# Mutating an antibody Fv against an XRE family transcriptional regulator

The target is an XRE family transcriptional regulator from Actinomycetes: MTDLAMRPLGRAAHKASVESASPAIVARLQEVLGRDVVAIITGKTPRQVSRWISGDATPPLGEQRLLRDTFQVVELLAEVDPDEVVRAWFIGMNPQLEDAAPAEVIAEGRVRDVMAAARAFVNAG

The starting Fv, with each chain numbered sequentially (H: marks heavy-chain residues, L: light-chain residues, and target residues have no prefix), is: VH: QVQLVQSGAEVKKPGSSVKVSCKASGGRFSHYSYHWVRQAPGQGLEWMGGIIPINGNTDYNQRFKGRVTITADESTSTAYMELSSLRSEDTAVYYCARGVLIGGGYAFFLYWGQGTLVTVSS VL: DIVMTQTPLSLSVTPGQPASISCRSSQSLRLFFADYLLHWYLQKPGQSPQLLIYFASSRASGVPDRFSGSGSGTDFTLKISRVEAEDVGVYYCMQTRQTPLTFGQGTKLEIK

Predicted structure:
Amino acid sequence: MTDLAMRPLGRAAHKASVESASPAIVARLQEVLGRDVVAIITGKTPRQVSRWISGDATPPLGEQRLLRDTFQVVELLAEVDPDEVVRAWFIGMNPQLEDAAPAEVIAEGRVRDVMAAARAFVNAG
Amino acid sequence: QVQLVQSGAEVKKPGSSVKVSCKASGGRFSHYSYHWVRQAPGQGLEWMGGIIPINGNTDYNQRFKGRVTITADESTSTAYMELSSLRSEDTAVYYCARGVLIGGGYAFFLYWGQGTLVTVSS
Amino acid sequence: DIVMTQTPLSLSVTPGQPASISCRSSQSLRLFFADYLLHWYLQKPGQSPQLLIYFASSRASGVPDRFSGSGSGTDFTLKISRVEAEDVGVYYCMQTRQTPLTFGQGTKLEIK
Repeated sequence: MTDLAMRPLGRAAHKASVESASPAIVARLQEVLGRDVVAIITGKTPRQVSRWISGDATPPLGEQRLLRDTFQVVELLAEVDPDEVVRAWFIGMNPQLEDAAPAEVIAEGRVRDVMAAARAFVNAG
Repeated sequence: QVQLVQSGAEVKKPGSSVKVSCKASGGRFSHYSYHWVRQAPGQGLEWMGGIIPINGNTDYNQRFKGRVTITADESTSTAYMELSSLRSEDTAVYYCARGVLIGGGYAFFLYWGQGTLVTVSS
Repeated sequence: DIVMTQTPLSLSVTPGQPASISCRSSQSLRLFFADYLLHWYLQKPGQSPQLLIYFASSRASGVPDRFSGSGSGTDFTLKISRVEAEDVGVYYCMQTRQTPLTFGQGTKLEIK
């Protein structure tokens, strides 16, 4: 099953995150999480998020990394649940994150803890 | 694709009980909430209660306290609702629905069963 | 209990014309972000309810973009920009801010 020409879902998700342009990543994140949540996660305004999607502005390097890392969390969850459920996961309080919402925890700079919580959520099924 | 399939229609006498099943397929079972919503003929939707299978926690609408019992069986991915001491006003379609969990509560119901008609008549 | 009040309870609409349904809650439905725990369902004749809008304004997958939700706090609106024959049914708002979960009374939409 590990044919180099055919790879499992994990390879597809990784490839998408590496090859996506910043506007495409932000657009996907806005589609799932909503513009206001993306703004909160990055510490920016909803208007700035819109300018990133349109290409009128480019996110700073730190925010680009954060957006890509958040994108990887979204795509991991999307492997097992539809976008509506993924969005609810990001804004609901999470016991593994001290009852904080994953979006809040990412905004605090702890996206690795959120990825661990997402893996636990996917694997517990 | 997630599906919720309910048990078939029932005709019951007043004073008896009914137990309706809701089998989930095509997805994960334990990390969601399962709810029961009824609709009397020509009437609106009324939430009866819900369960979180992974920990067994239940919430009930006080209107039904003491008459409704909601359970779940993780091994069969099935939720159940039992309504006791049936009356003619309990005649309704009973829906199961899968809800999304958020910390501190519930959210929207994305998937619904086909409904189970329960008729209570003498 | 949070009381959900829908207006109107009945709508008769000419195809291609807009429709607007109001839902008012007796308490704020705000969650700690900008999202509200207010959801809209359509029940087509003879069918189970189906999710249209979640968190007040987000369209569920597969829902046409002629459906939109808006509002904040206690006042919410579902709009259909151009009503089509397939939109016939009963529309319900539902709050999930606290138990018991409660629905509005429903708004029946008919084609004129």

Every structure and change in binding described here is a computer prediction, not a measurement.

1. What happens on changing L: phenylalanine 33 to tyrosine? The mutant is predicted to bind more tightly and becomes the current lead. In CDR-L1, L:Phe33 lies against the target's Ile40 and Ala103, while the tyrosine keeps only Ile40. H:Val100 and H:Phe108 also lose touch with Ala88. The added hydroxyl makes the ring more polar but forms no hydrogen bond with the target, so the contacts leave the gain unexplained.

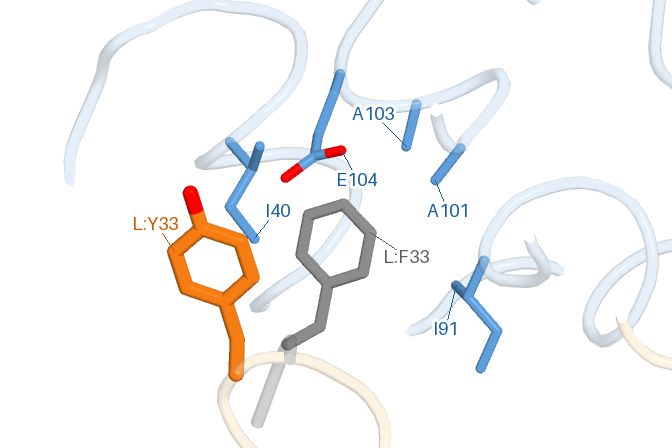
L: phenylalanine 33 to tyrosine, with the old side chain gray, the new one orange, and target residues including Ile40, Ala103 and Glu104 blue. Throughout, dashed lines are the polar contacts of just the one model drawn; only those that persist from model to model count as bonds in the text.

2. How does the design respond to H: arginine 28 to glutamine together with L: tyrosine 54 to proline? It is predicted to bind more weakly than the current lead, and both mutations are dropped. H:Arg28, in CDR-H1, forms a salt bridge with Asp81, rests on Val80 and Phe121, and hydrogen-bonds to the Phe121 backbone. The shorter, uncharged glutamine touches only Gly125. In the framework, proline all but loses the contact that L:Tyr54 makes with Glu84. Either loss could account for the result.

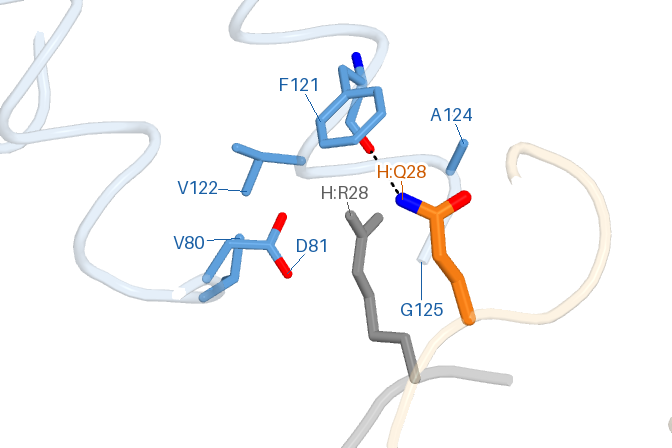
H: arginine 28 to glutamine, shown with the target's Val80, Asp81, Phe121 and Gly125.

3. What about L: leucine 31 to methionine with L: serine 61 to aspartate? The pair is predicted to be damaging, so the current lead stands. Methionine sits against Ile91 just as leucine does. In CDR-L2, aspartate keeps the backbone hydrogen bond to Glu84 but loses the one made by the serine side chain. Putting a negative charge beside a glutamate is a plausible cause, though neither mutation is tested alone.

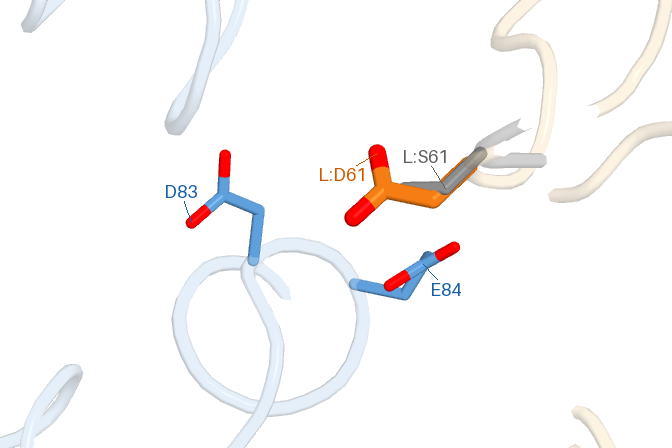
L: serine 61 to aspartate, beside the target's Asp83 and Glu84.

4. Does changing H: tyrosine 32 to lysine make a difference? It is predicted to be tolerated, with binding about the same, and is not carried forward. This CDR-H1 tyrosine leans on Asp81 and hydrogen-bonds to it, whereas lysine forms a salt bridge with it. The charge pairing may simply make up for the missing ring and hydroxyl.

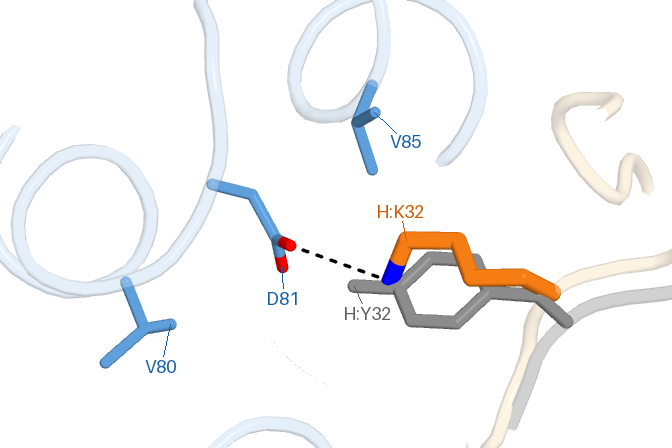
H: tyrosine 32 to lysine, near the target's Val80, Asp81 and Val85.

5. What if H: tyrosine 32 to lysine comes with L: phenylalanine 32 to tyrosine? This mutant is predicted to bind more weakly and is set aside. The lysine again pairs with Asp81. In CDR-L1, L:Phe32 nestles among Ile40, Ile91, Ala101 and Glu104, but tyrosine leaves them for Met93, and its neighbour L:Tyr33 picks up a hydrogen bond to Glu104. Since the lysine alone changes little, the light-chain mutation is the likelier cause, perhaps because a hydroxyl fits poorly in this largely nonpolar patch.

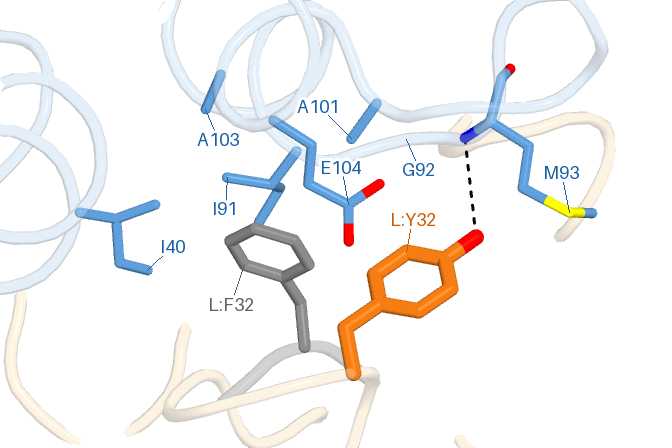
L: phenylalanine 32 to tyrosine, among the target's Ile40, Ile91, Met93, Ala101 and Glu104.

6. What comes of pairing H: isoleucine 102 to valine with L: aspartate 35 to phenylalanine? Together they are predicted to be advantageous, and both enter the current lead. Valine preserves the CDR-H3 contacts with Ala88 and Gly92. In CDR-L1, phenylalanine gives up the aspartate's salt bridge with Arg87, stays on Ile91, and reaches Val37 and Ile40. Covering these hydrophobic side chains may be worth more than the charge pair, although the valine's share cannot be separated out.

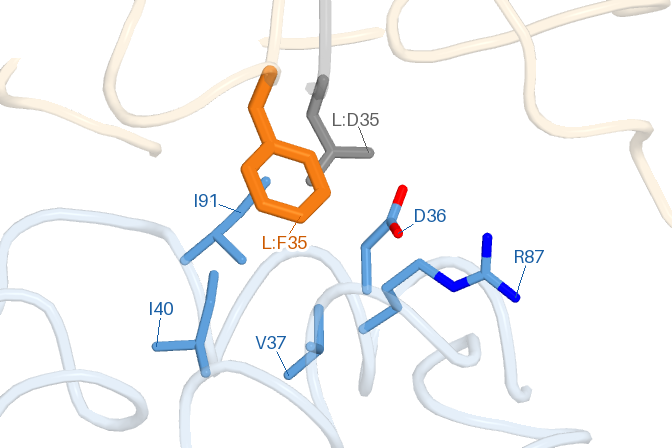
L: aspartate 35 to phenylalanine, with the target's Val37, Ile40, Arg87 and Ile91.

7. How does L: leucine 31 to tryptophan fare? Predicted binding is essentially unchanged, and the current lead keeps its leucine. Tryptophan trades the nonpolar contact with Ile91 for a hydrogen bond to that residue's backbone, while nearby L:Phe35 comes away from Ile40. The gain and the losses may cancel.

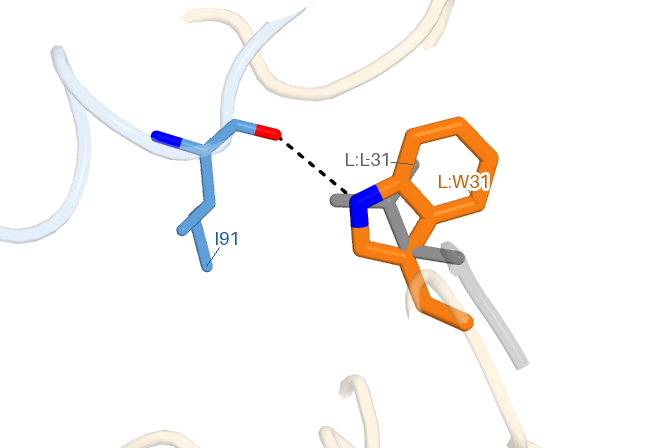
L: leucine 31 to tryptophan, next to the target's Ile91.

8. What is the effect of H: histidine 31 to arginine plus H: glycine 104 to asparagine? The mutant is predicted to bind more tightly and takes over as the current lead. In CDR-H1, arginine retains the histidine's contacts with Phe121 and Ala124 and adds Gly125, the target's last residue, through both packing and a hydrogen bond between backbones. H:Gly104 only grazes Met93, and the asparagine has no lasting contact. Elsewhere, H:Val102 gains Ile91. The arginine's longer reach is the more visible explanation, but asparagine could contribute by shaping CDR-H3.

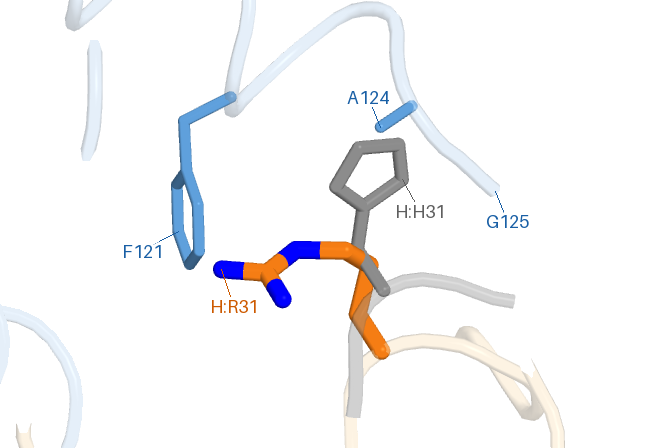
H: histidine 31 to arginine, alongside the target's Phe121, Ala124 and Gly125.

9. And what does H: arginine 31 to tyrosine do? The mutation is predicted to be damaging, so arginine stays. Tyrosine still lies against Phe121 and Ala124, but the packing and hydrogen bond at Gly125 are gone. Histidine also lacks these, which suggests that a long, flexible, positive side chain suits the end of the target better than a ring does.

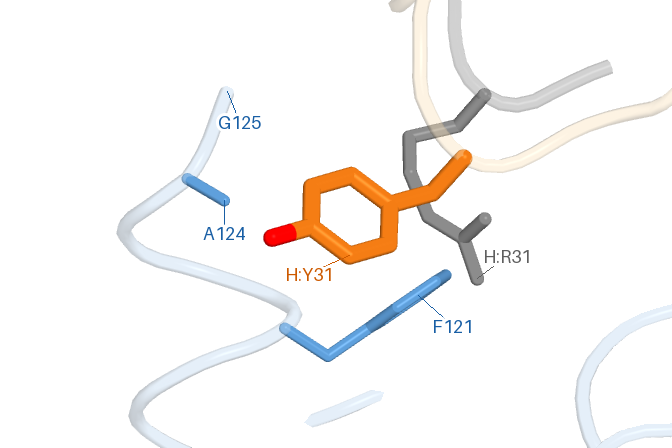
H: arginine 31 to tyrosine, with the target's Phe121, Ala124 and Gly125.

10. What follows from combining H: tyrosine 32 to lysine with H: phenylalanine 108 to aspartate? The mutant is predicted to bind far more weakly and is discarded. In the current lead, H:Tyr32 engages Asp81 and Val85, and H:Phe108 in CDR-H3 rests against Glu84. The mutant cannot be placed reliably on the target, so its contacts are unknown. Given that the lysine is tolerated in an earlier lead, suspicion falls on the aspartate, which would remove a ring and bring a like charge close to Glu84.

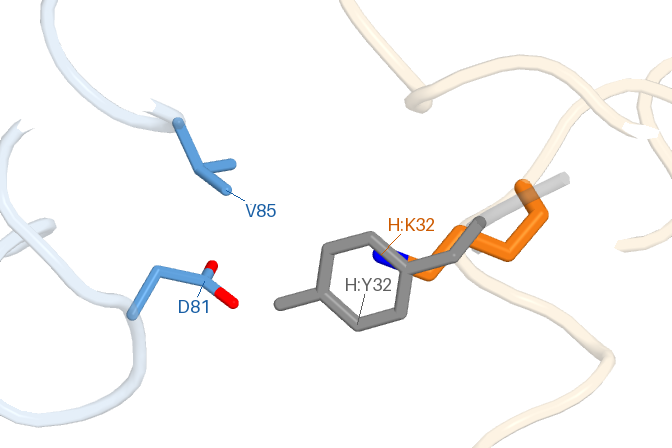
H: tyrosine 32 to lysine, drawn with the target's Asp81 and Val85.

11. How does binding respond to H: glycine 103 to glutamine? It is predicted to weaken, and the current lead is unchanged. This CDR-H3 glycine just brushes Gly92 and Met93. Glutamine makes fuller contact with Met93, and H:Arg98 gains a salt bridge to Asp81, but H:Val102 loses Ile91 and H:Tyr32 shifts off Val85. A side chain here may disturb the loop's fit, though these mixed changes do not settle the cause.

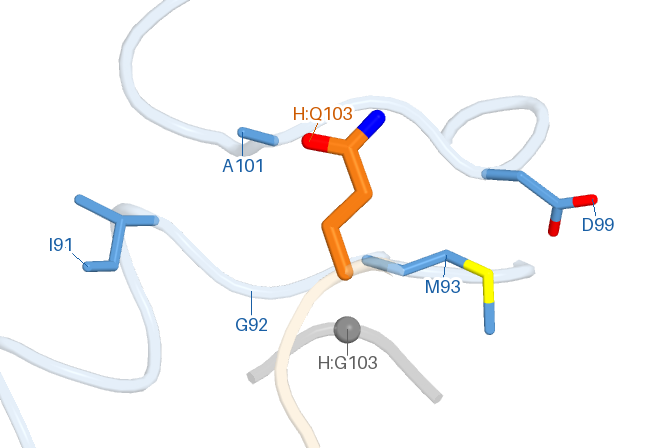
H: glycine 103 to glutamine, with the earlier binder overlaid on the new pose near the target's Ile91, Gly92 and Met93.

12. Where do H: serine 30 to arginine and H: phenylalanine 109 to leucine take the design? The combination is predicted to be advantageous and becomes the current lead. H:Ser30, in CDR-H1, scarcely reaches Gly125, whereas arginine hydrogen-bonds to the backbone of Ala124. H:Arg28 also gains packing against Asp81. A firmer hold on the target's end may explain the gain. Neither residue at heavy-chain position 109 touches the target consistently, so any effect there is probably indirect.

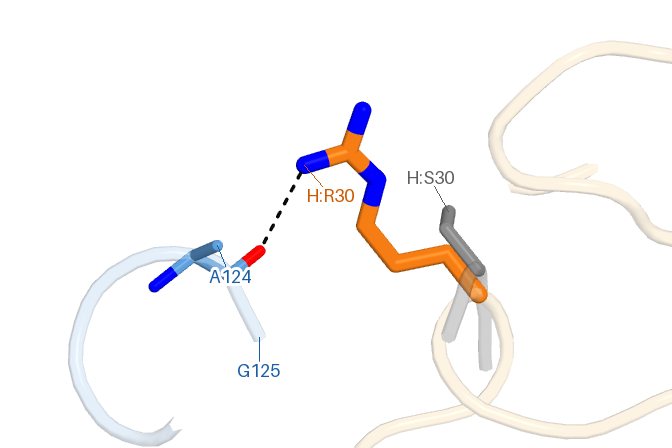
H: serine 30 to arginine, beside the target's Ala124 and Gly125.

13. What results from L: alanine 34 to asparagine? The mutation is predicted to be tolerated without clear benefit, and it is not kept. This CDR-L1 alanine has no stable contact in the current lead, and asparagine only skims Asp36. The position seems too peripheral for this exchange to matter.

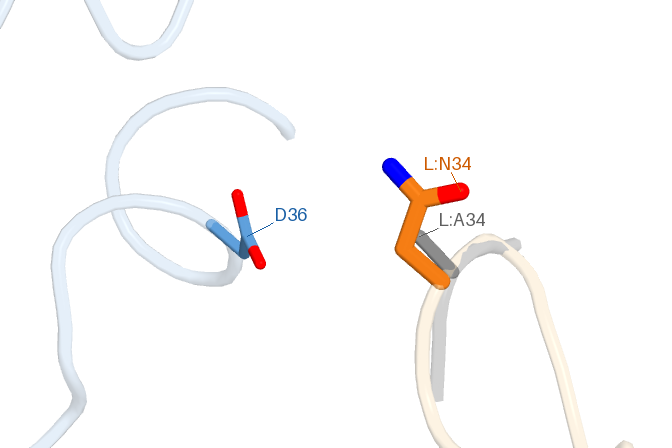
L: alanine 34 to asparagine, near the target's Asp36.

14. What happens with H: arginine 31 to histidine and H: valine 102 to threonine? The mutant is predicted to bind much more weakly, and neither mutation is adopted. Histidine keeps Phe121 and Ala124 but lets go of Gly125. Threonine, similar to valine in size but polar, loses Ile91 and makes only glancing contact with Ala88, Gly92 and Met93. Packing is also lost between H:Arg28 and Asp81, H:Tyr32 and Val85, and H:Leu110 and Glu84. Both mutations may contribute, in unknown proportions.

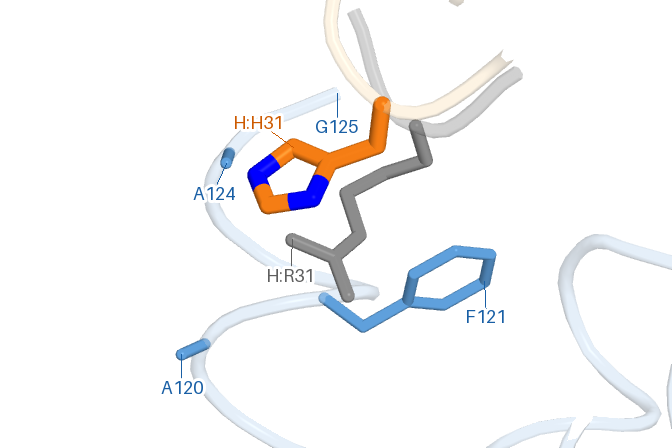
H: arginine 31 to histidine, with the earlier binder overlaid on the new pose by the target's Phe121, Ala124 and Gly125.

The best design overall is mutant 12, which has a confidently modelled interface and is predicted to bind far more tightly than the starting Fv. Its heavy chain carries serine 30 to arginine, histidine 31 to arginine, isoleucine 102 to valine, glycine 104 to asparagine and phenylalanine 109 to leucine. Its light chain carries phenylalanine 33 to tyrosine and aspartate 35 to phenylalanine.

Its sequence is: VH: QVQLVQSGAEVKKPGSSVKVSCKASGGRFRRYSYHWVRQAPGQGLEWMGGIIPINGNTDYNQRFKGRVTITADESTSTAYMELSSLRSEDTAVYYCARGVLVGNGYAFLLYWGQGTLVTVSS VL: DIVMTQTPLSLSVTPGQPASISCRSSQSLRLFYAFYLLHWYLQKPGQSPQLLIYFASSRASGVPDRFSGSGSGTDFTLKISRVEAEDVGVYYCMQTRQTPLTFGQGTKLEIK

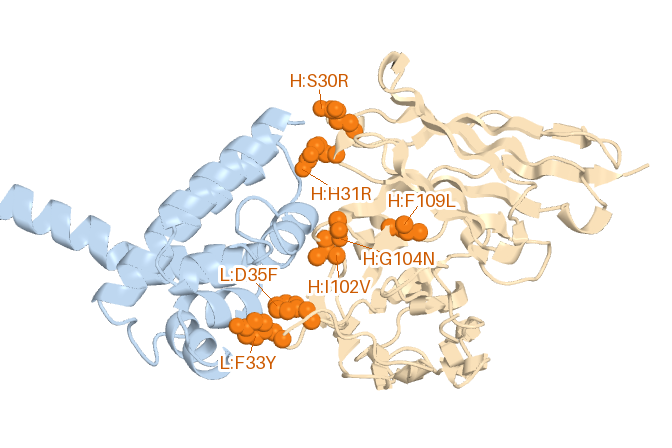
The whole final complex, with the target pale blue, the binder pale orange, and side chains that differ from the start as orange spheres.

What, then, does this target want from a binder? Around Asp81 and the stretch from Phe121 to Gly125, the predictions favor long, positive side chains in CDR-H1. H:Arg28 pairs with Asp81, H:Arg30 bonds to the Ala124 backbone, and H:Arg31 extends to Gly125. Asp81 also takes a hydrogen bond from H:Tyr32, where lysine alone does about as well.

Over Val37, Ile40 and Ile91, the predictions favor aromatic and nonpolar residues: L:Phe32, L:Tyr33 and L:Phe35, supported by L:Leu31, L:Phe55 and H:Val102. In the middle of the site, they favor uncharged partners for Glu84, with packing from H:Phe108, H:Leu110 and L:Tyr54 and hydrogen bonds from L:Ser61. Arg87 hydrogen-bonds with L:Tyr54 and L:Ser58, and its salt bridge appears dispensable.

The clearest things to avoid are tyrosine in place of H:Arg31 and glutamine in place of H:Gly103. Less certainly, because the evidence comes from paired mutations, the predictions also argue against acidic residues near Glu84, added hydroxyls at L:Phe32 or H:Val102, and the loss of H:Arg28 or L:Tyr54.